User: The target is Sequestosome-1: GPHMSLTVKAYLLGKEDAAREIRRFSFCCSPEPEAEAEAAAGPGPCERLLSRVAALFPALRPGGFQAHYRAERGDLVAFSSDEELTMAMSYVKDDIFRIYIKEK

The starting antibody Fv is: VH: QITLKESGPTLVKPTQTLTLTCTFSGFSMSTPGMMISWIRQPPGKALEWLASIFQSDLKVNNPSLKSRLTVTKDTSKNQVVLTMTNMDPVDTATYYCARSNVRSIPFVPFPIWGQGTLVTVSS VL: DIQMTQSPSSLSTSVGDRVTITCRASQDIFWVLAWYQQKPGKAPKLLIYAASYLRSGVASRFSGSGSGTDFTFTISSLQPEDVATYFCQQGFRLPLTFGQGTKLEIK

Co-folded model of the target and the binder:
């Protein structure tokens, strides 16, 4: 079947959390049959997502920013691991995964 | 070979606290992306996800159970423990533990299950 | 919470027949849907993940399709060993939720 993708809308935040720059991209999640396997080689989905963010925003360096998602009550919650990304995905609305980037 | 097995009491009285243990082998609690979940099935009814614990010790509970649930892990014993307070006859169900790998986002299937243990709640 | 609704609730048909079971999600879950088989007294067995991917070791007569909110599970030619309850599960958003099941029997 066709690969499914998710639209990501990434907000690079500046002073007072005002958006400096906004970029959209498709994040392709091709499920692997090794769901029962112990470990897959290569970077996990969170590392892949953050690498794409670093490539798309000229002001960012790898490891020089922190990604956040907006939780139910509107607060920004940091994520940096595959497990935390799984939590962030539970707040997707209107088929758009919104993430908020703060420079370190 | 990855295996999971649920253990604990099969009969509990109303208001008591249920403690169930999932003992596993064939993988390490340190495995990246590992997630162990508790899922129950009342006789003849749909499965209900209860709680999950990740390798990082991140924990999530089904909000419908109003914090009756505590999930913990013991890496040295290869065990995950579910504690459920204030048991009621409606909680009678087969309780399963199951393993997922969350490196496949946004995808959370359960490819590996324990055999299940029936817990009956009655006077 | 995302409600998963299956149709039909039960089905009785003959060996060799095509079986079709549907699952509807109350909101868009993209392709993040799994199908399970459960025989009496046994744990569920994952057959299909990501809507259409057949798990290794599962017979090729089983298949799945769909995306968004409407999903279909098919057995191309029913075999006696396929008598079981089948159900879907969305894995997109917490709380993870399951369909109520479809009991499949042979006439």
């Amino acid at each position: 079947g066709p690969h499914m993708s998710l639209t990501v809308k990434a907000y690079l935040l500046g002073k007072e959390d005002a958006a400096r720059e906004i970029r959209r991209f498709s994040f392709c999640c091709s499920p692997e049959p090794e769901a029962e396997a112990e470990a897959a080689a290569g970077p996990g989905p969170c590392e892949r997502l953050l690498s794409r963010v670093a490539a798309l925003f000229p002001a960012l360096r790898p490891g020089g920013f922190q990604a956040h998602y907006r939780a139910e009550r509107g607060d920004l919650v940091a994520f940096s691991s595959d497990e935390e990304l799984t939590m962030a995905m539970s707040y997707v609305k209107d088929d758009i995964f919104r993430i908020y980037i703060k420079e370190k | 070979q990855i295996t999971l097995k649920e253990s604990g009491p099969t009969l509990v009285k109303p208001t008591q606290t249920l403690t169930l243990t999932c003992t596993f082998s064939g993988f390490s609690m340190s495995t990246p992306g590992m997630m162990i979940s508790w899922i129950r099935q009342p006789p003849g009814k749909a499965l209900e996800w209860l709680a999950s614990i990740f390798q990082s010790d991140l924990k999530v509970n089904n909000p419908s159970l109003k914090s009756r649930l505590t999930v913990t892990k013991d890496t040295s014993k290869n065990q995950v423990v579910l504690t459920m307070t204030n048991m009621d006859p409606v909680d009678t169900a087969t309780y399963y533990c199951a393993r997922s790998n969350v490196r496949s986002i946004p995808f959370v299937p359960f490819p590996i299950w324990g055999q299940g243990t029936l817990v009956t709640v009655s006077s | 919470d995302i409600q998963m609704t299956q149709s039909p609730s039960s089905l009785s048909t003959s060996v060799g027949d095509r079986v079709t079971i549907t699952c509807r999600a109350s909101q868009d879950i993209f392709w993040v849907l799994a199908w399970y088989q459960q025989k009496p007294g046994k744990a569920p067995k994952l057959l299909i993940y990501a809507a259409s991917y057949l798990r290794s070791g599962v017979a090729s007569r089983f298949s799945g399709s769909g995306s968004g909110t409407d999903f279909t599970f098919t057995i191309s030619s029913l075999q006696p060993e396929d008598v079981a309850t089948y159900f879907c599960q969305q894995g997109f958003r917490l709380p993870l939720t399951f369909g109520q099941g479809t009991k499949l029997e042979i006439k």

Where does it sit on the target?

Expert: The modelled site centres on the target's helix from Asp82 to Ser90 and nearby loops. H: and L: mark the antibody's heavy and light chains, target residues have no prefix, and numbering is sequential along each chain.

H:Phe54 and H:Leu58 lie against Glu83, H:Arg103 forms a salt bridge with Asp82, and H:Pro106 meets Cys29 and Met89. L:Leu94 touches Met87, while L:Tyr49 lines the loop from Pro31 to Pro33. All structures and outcomes here are computed predictions, untested by experiment.

User: What happens with H:Ser104 to Arg, L:Arg93 to Lys and L:Leu94 to Phe?

Expert: This variant ranks far higher and becomes the parent sequence. In CDR-H3, serine only grazes Glu32, whereas arginine forms a salt bridge with it and hydrogen bonds to the backbone of Gly42 and Pro43. In CDR-L3, lysine keeps the bond to Val92's backbone but loses that to Ser90's. H:Arg104 also reaches Ala37 and Ala40, while L:Phe94 retains Met87, adds Thr86 and bonds to Ser90 through its own backbone. Charge pairing and fuller helix coverage may both contribute, but no mutation is isolated.

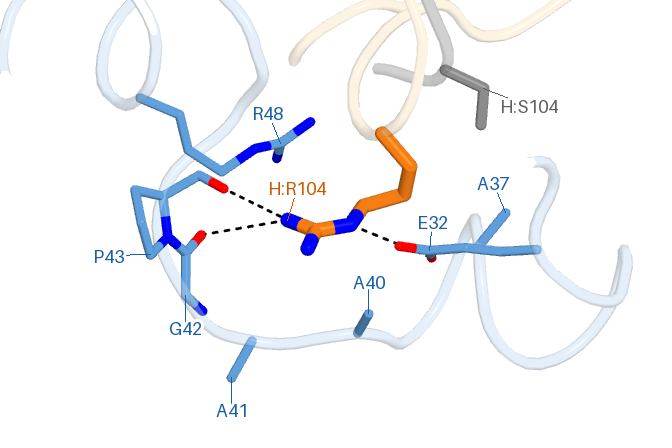
H:Ser104 to Arg, with the old side chain gray, the new one orange, and target residues including Glu32, Gly42 and Pro43 blue. Dashes in these pictures mark polar contacts in a single prediction; the text counts only contacts that most of the models share.

User: And H:Ile105 to Ser?

Expert: It is expected to help, and is carried forward. Isoleucine only skims Ser30 and Pro45, while serine hydrogen bonds to Ser30's backbone. Elsewhere, H:Arg99 gains a salt bridge with Glu34. A small polar residue may let CDR-H3 settle closer to this loop.

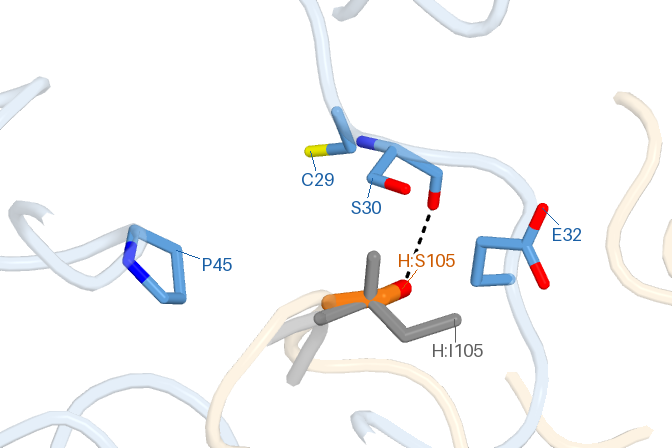
H:Ile105 to Ser, beside Cys29, Ser30, Glu32 and Pro45.

User: What about H:Gln55 to Arg?

Expert: The ranking is about the same, so the parent sequence stays. This CDR-H2 glutamine bonds to Glu83 through its backbone. Arginine hardly reaches Glu83 and forms no salt bridge, despite the opposite charge.

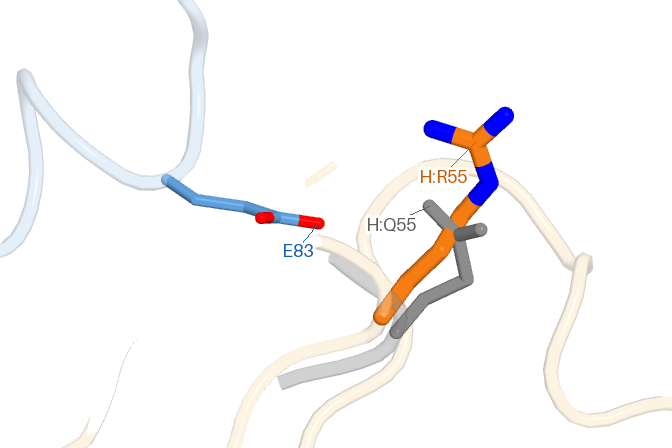
H:Gln55 to Arg, near Glu83.

User: How do H:Arg103 to Ser and H:Pro111 to Lys fare together?

Expert: They make little difference and are not kept. Serine gives up the Asp82 salt bridge and the bond to Gly42's backbone. Lysine replaces proline's packing against Glu34 with hydrogen bonds to the backbone of Pro33 and Glu34. Gains and losses within CDR-H3 may cancel.

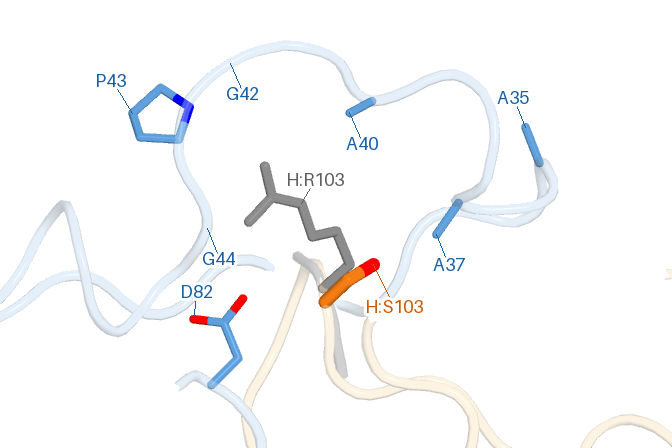
H:Arg103 to Ser, with Gly42, Gly44 and Asp82.

User: What does L:Ser52 to Trp do?

Expert: It ranks level with the parent sequence, which is retained. Serine in CDR-L2 just brushes Pro2, and tryptophan covers Gly1 and Pro2. Chain ends are often mobile, so packing there may be worth little.

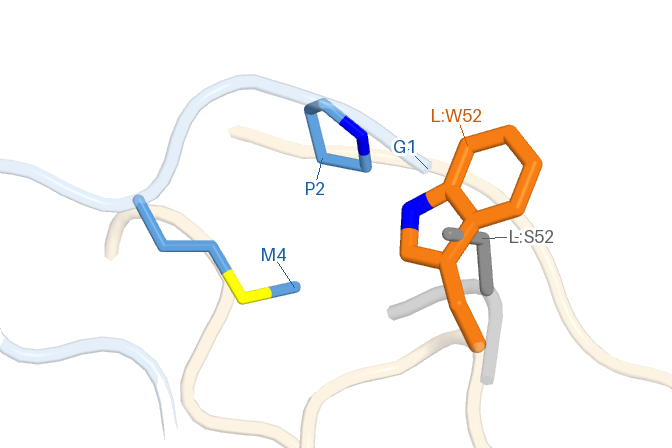
L:Ser52 to Trp, beside Gly1, Pro2 and Met4.

User: And H:Phe54 to His with H:Phe107 to Thr?

Expert: The pair is expected to hurt badly and is dropped. In the parent sequence, H:Phe54 rests against Glu83 and Thr86, and H:Phe107 against Cys29 and Met89. The variant cannot be placed reliably on the target, so its contacts are unknown. Replacing nonpolar rings with smaller, more polar groups plausibly removes important packing, though the blame cannot be divided.

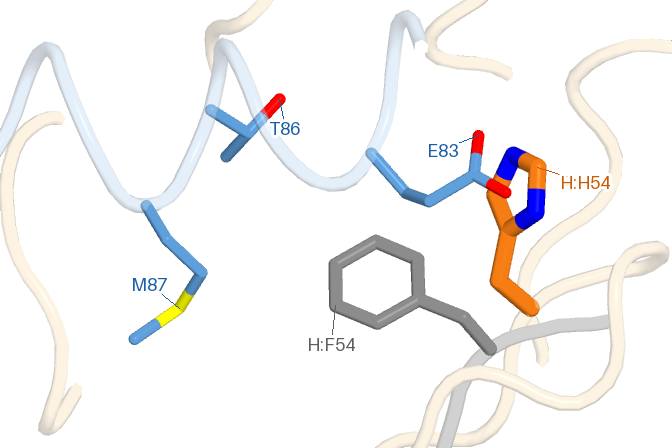
H:Phe54 to His, with Glu83, Thr86 and Met87.

User: How does H:Arg104 to Gln compare?

Expert: It comes out about even, and arginine stays. In the current parent sequence, arginine has only glancing contacts, including Ser30 and Pro45, while glutamine lies against Glu34 and Ala40. A positive charge therefore seems unnecessary here.

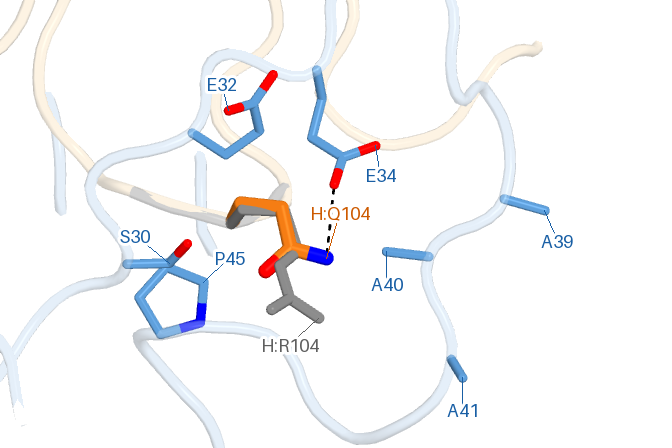
H:Arg104 to Gln, among Ser30, Glu34, Ala40 and Pro45.

User: What about H:Ser56 to Arg?

Expert: No real change is expected, and the mutation is left out. Serine in CDR-H2 bonds to Glu83 through both backbone and side chain, whereas arginine merely skirts Ser81 and Glu83. Those bonds appear dispensable.

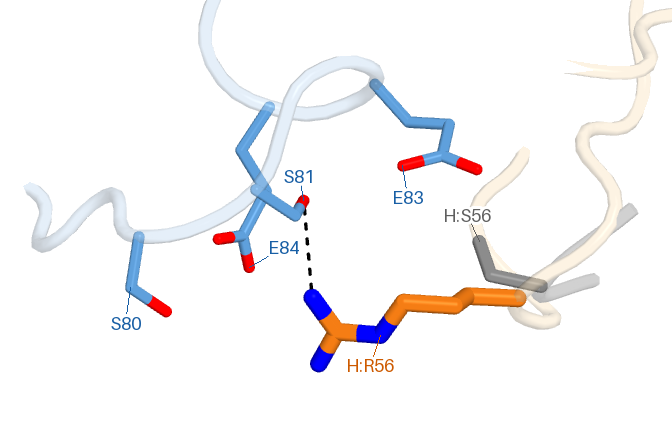
H:Ser56 to Arg, near Ser81, Glu83 and Glu84.

User: What comes of H:Arg103 to Trp with H:Ser105 to Arg?

Expert: This variant ranks far lower and is set aside. Tryptophan loses the links to Asp82 and Gly42, and H:Arg105 loses the Ser30 bond without finding a lasting partner. H:Phe54 and H:Val102 also leave Thr86. Since an earlier variant tolerates losing H:Arg103, the likelier problem is added bulk shifting CDR-H3, from either mutation or both.

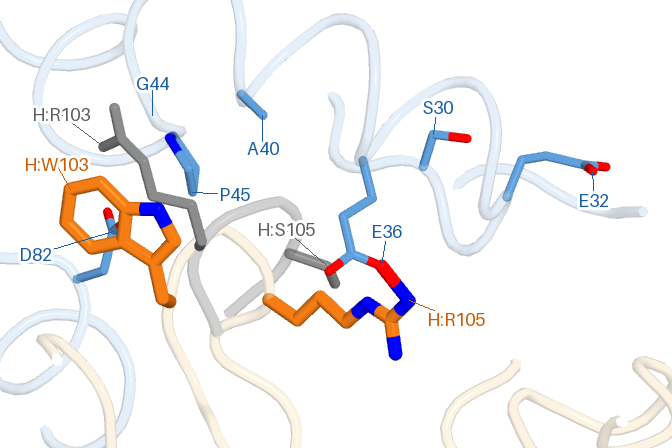
H:Arg103 to Trp and H:Ser105 to Arg, with Ser30, Pro45 and Asp82.

User: And H:Pro106 to Asn?

Expert: It is expected to hurt, so proline stays. Proline nestles among Cys29, Pro45, Leu85, Thr86 and Met89, with its backbone bonded to Thr86. Asparagine loses that bond along with Cys29 and Met89. A polar amide probably suits this largely nonpolar patch less well, and may leave the loop less rigid.

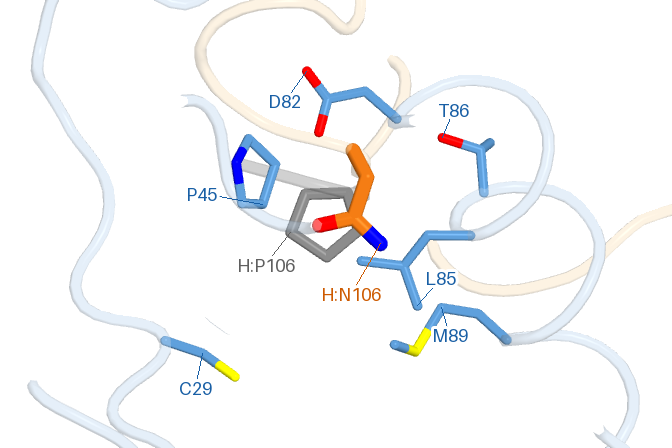
H:Pro106 to Asn, among Cys29, Pro45, Leu85, Thr86 and Met89.

User: What does H:Phe54 to Asp do?

Expert: The ranking falls sharply, and the mutation is rejected. No dependable arrangement of the complex emerges. Aspartate removes the ring that covers Glu83 and Thr86 and would bring negative charge to an acidic stretch of helix, so lost packing and repulsion are both plausible causes.

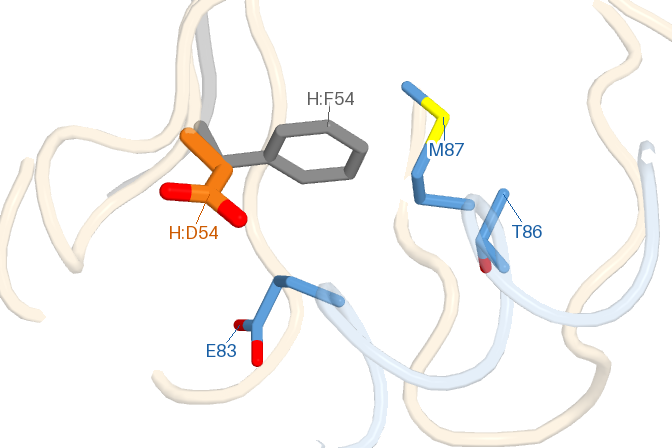
H:Phe54 to Asp, with Glu83, Thr86 and Met87.

User: How about H:Arg99 to Gln, H:Pro106 to Asp and L:Tyr49 to Leu?

Expert: Together they rank far lower, and none is kept. Glutamine loses the Glu34 salt bridge, and aspartate leaves proline's nonpolar patch. The framework leucine retains only a faint touch of Pro31, where tyrosine covers Pro31 and Pro33. The asparagine variant makes losing proline a reasonable suspect, but the other mutations may contribute.

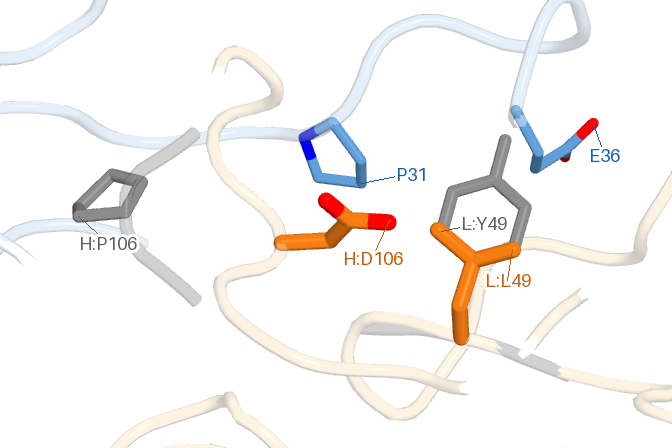
H:Pro106 to Asp and L:Tyr49 to Leu near Pro31 and Glu36, with the old binder overlaid on the new pose.

User: And H:Ser56 to His with H:Phe107 to Leu?

Expert: These are expected to hurt greatly, so the parent sequence stands. Histidine loses serine's bonds to Glu83, and leucine scarcely reaches Cys29 and Met89, where phenylalanine sits closely. Because arginine is tolerated in place of H:Ser56, the missing phenyl ring is the likelier cause, although it is not tested alone.

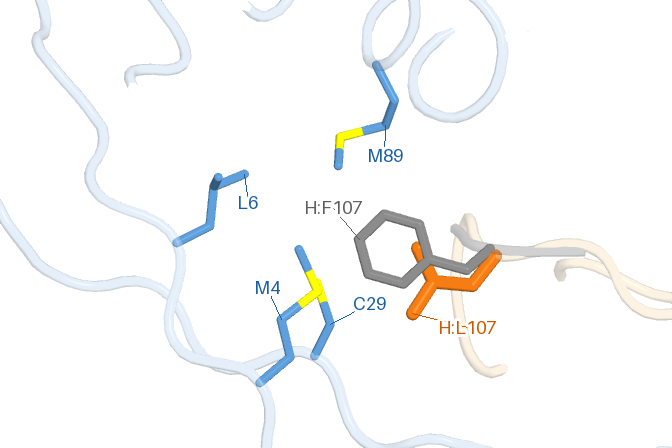
H:Phe107 to Leu, with Met4, Leu6, Cys29 and Met89.

User: What happens with L:Trp31 to Thr and L:Tyr53 to Leu?

Expert: The variant ranks higher and becomes the parent sequence. Threonine in CDR-L1 gives up most of tryptophan's contact with Pro2 and Met4. Leucine in CDR-L2 meets Pro2 instead of tyrosine's partners, Gly1 and Pro31. Meanwhile L:Phe30 gains Met4, L:Tyr49 bonds to Glu34's backbone, and H:Ser105 trades its Ser30 bond for contact with Pro31. Smaller side chains may let their neighbours fit better, but these mixed changes do not clearly explain the gain.

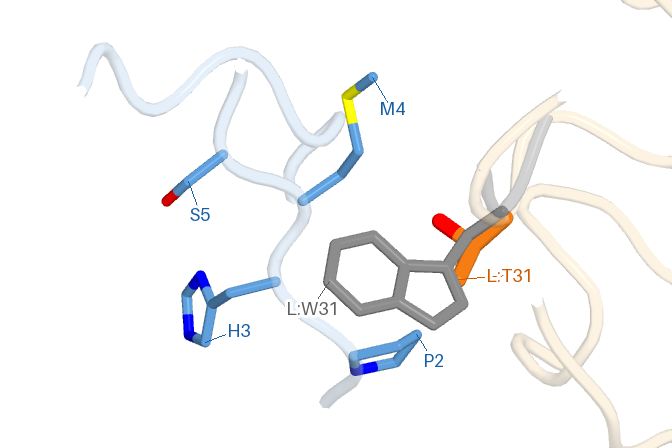
L:Trp31 to Thr, beside Pro2, His3, Met4 and Ser5.

User: What about L:Asp28 to Asn with L:Ser56 to Lys?

Expert: The ranking hardly moves, and neither is adopted. Asparagine replaces a like-charge pairing with Asp95 by a hydrogen bond, while lysine loses serine's marginal contact with Glu34. Relieving repulsion looks favorable, and the contacts do not explain why no benefit follows.

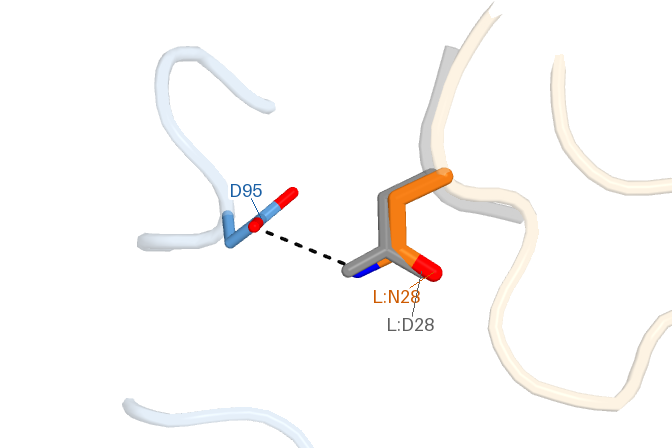
L:Asp28 to Asn, next to Asp95.

User: Which design ranks highest overall?

Expert: The best design is: VH: QITLKESGPTLVKPTQTLTLTCTFSGFSMSTPGMMISWIRQPPGKALEWLASIFQSDLKVNNPSLKSRLTVTKDTSKNQVVLTMTNMDPVDTATYYCARSNVRRSPFVPFPIWGQGTLVTVSS VL: DIQMTQSPSSLSTSVGDRVTITCRASQDIFTVLAWYQQKPGKAPKLLIYAASLLRSGVASRFSGSGSGTDFTFTISSLQPEDVATYFCQQGFKFPLTFGQGTKLEIK

It ranks far above the start and carries H:Ser104 to Arg, H:Ile105 to Ser, L:Trp31 to Thr, L:Tyr53 to Leu, L:Arg93 to Lys and L:Leu94 to Phe. Its interface is predicted with confidence.

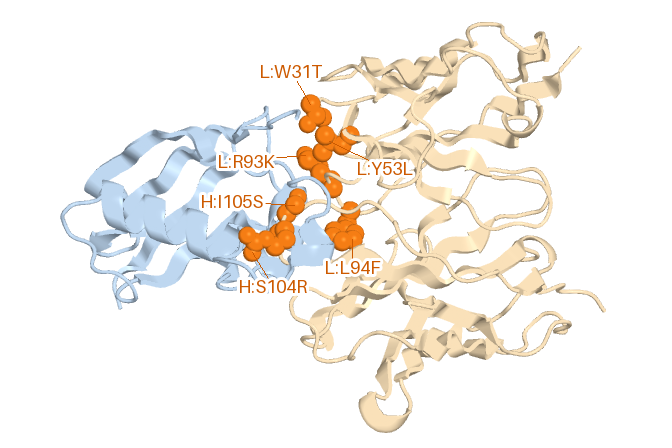
The whole final complex, with the target pale blue, the binder pale orange and side chains that differ from the start as orange spheres.

User: What does this target want from a binder?

Expert: The predictions favor nonpolar rings around the helix from Asp82 to Ser90. The clearest cases are H:Phe54, over Glu83, Thr86 and Met87, and H:Pro106, against Pro45 and Leu85. H:Phe107 by Cys29 and Met89 also appears favored, as does L:Phe94 by Thr86 and Met87 alongside L:Lys93, though that evidence comes from combined mutations.

Near the target's N-terminus and the loop around Pro31, the predictions prefer smaller side chains: H:Ser105, and L:Thr31 together with L:Leu53. Arginine or glutamine serves about equally at H:104.

Although much of the site is acidic, adding arginine at H:55 or H:56 brings no predicted gain. The changes to avoid are polar or acidic replacements of H:Phe54 and H:Pro106, combinations that shrink H:Phe107, and tryptophan at H:103 paired with arginine at H:105.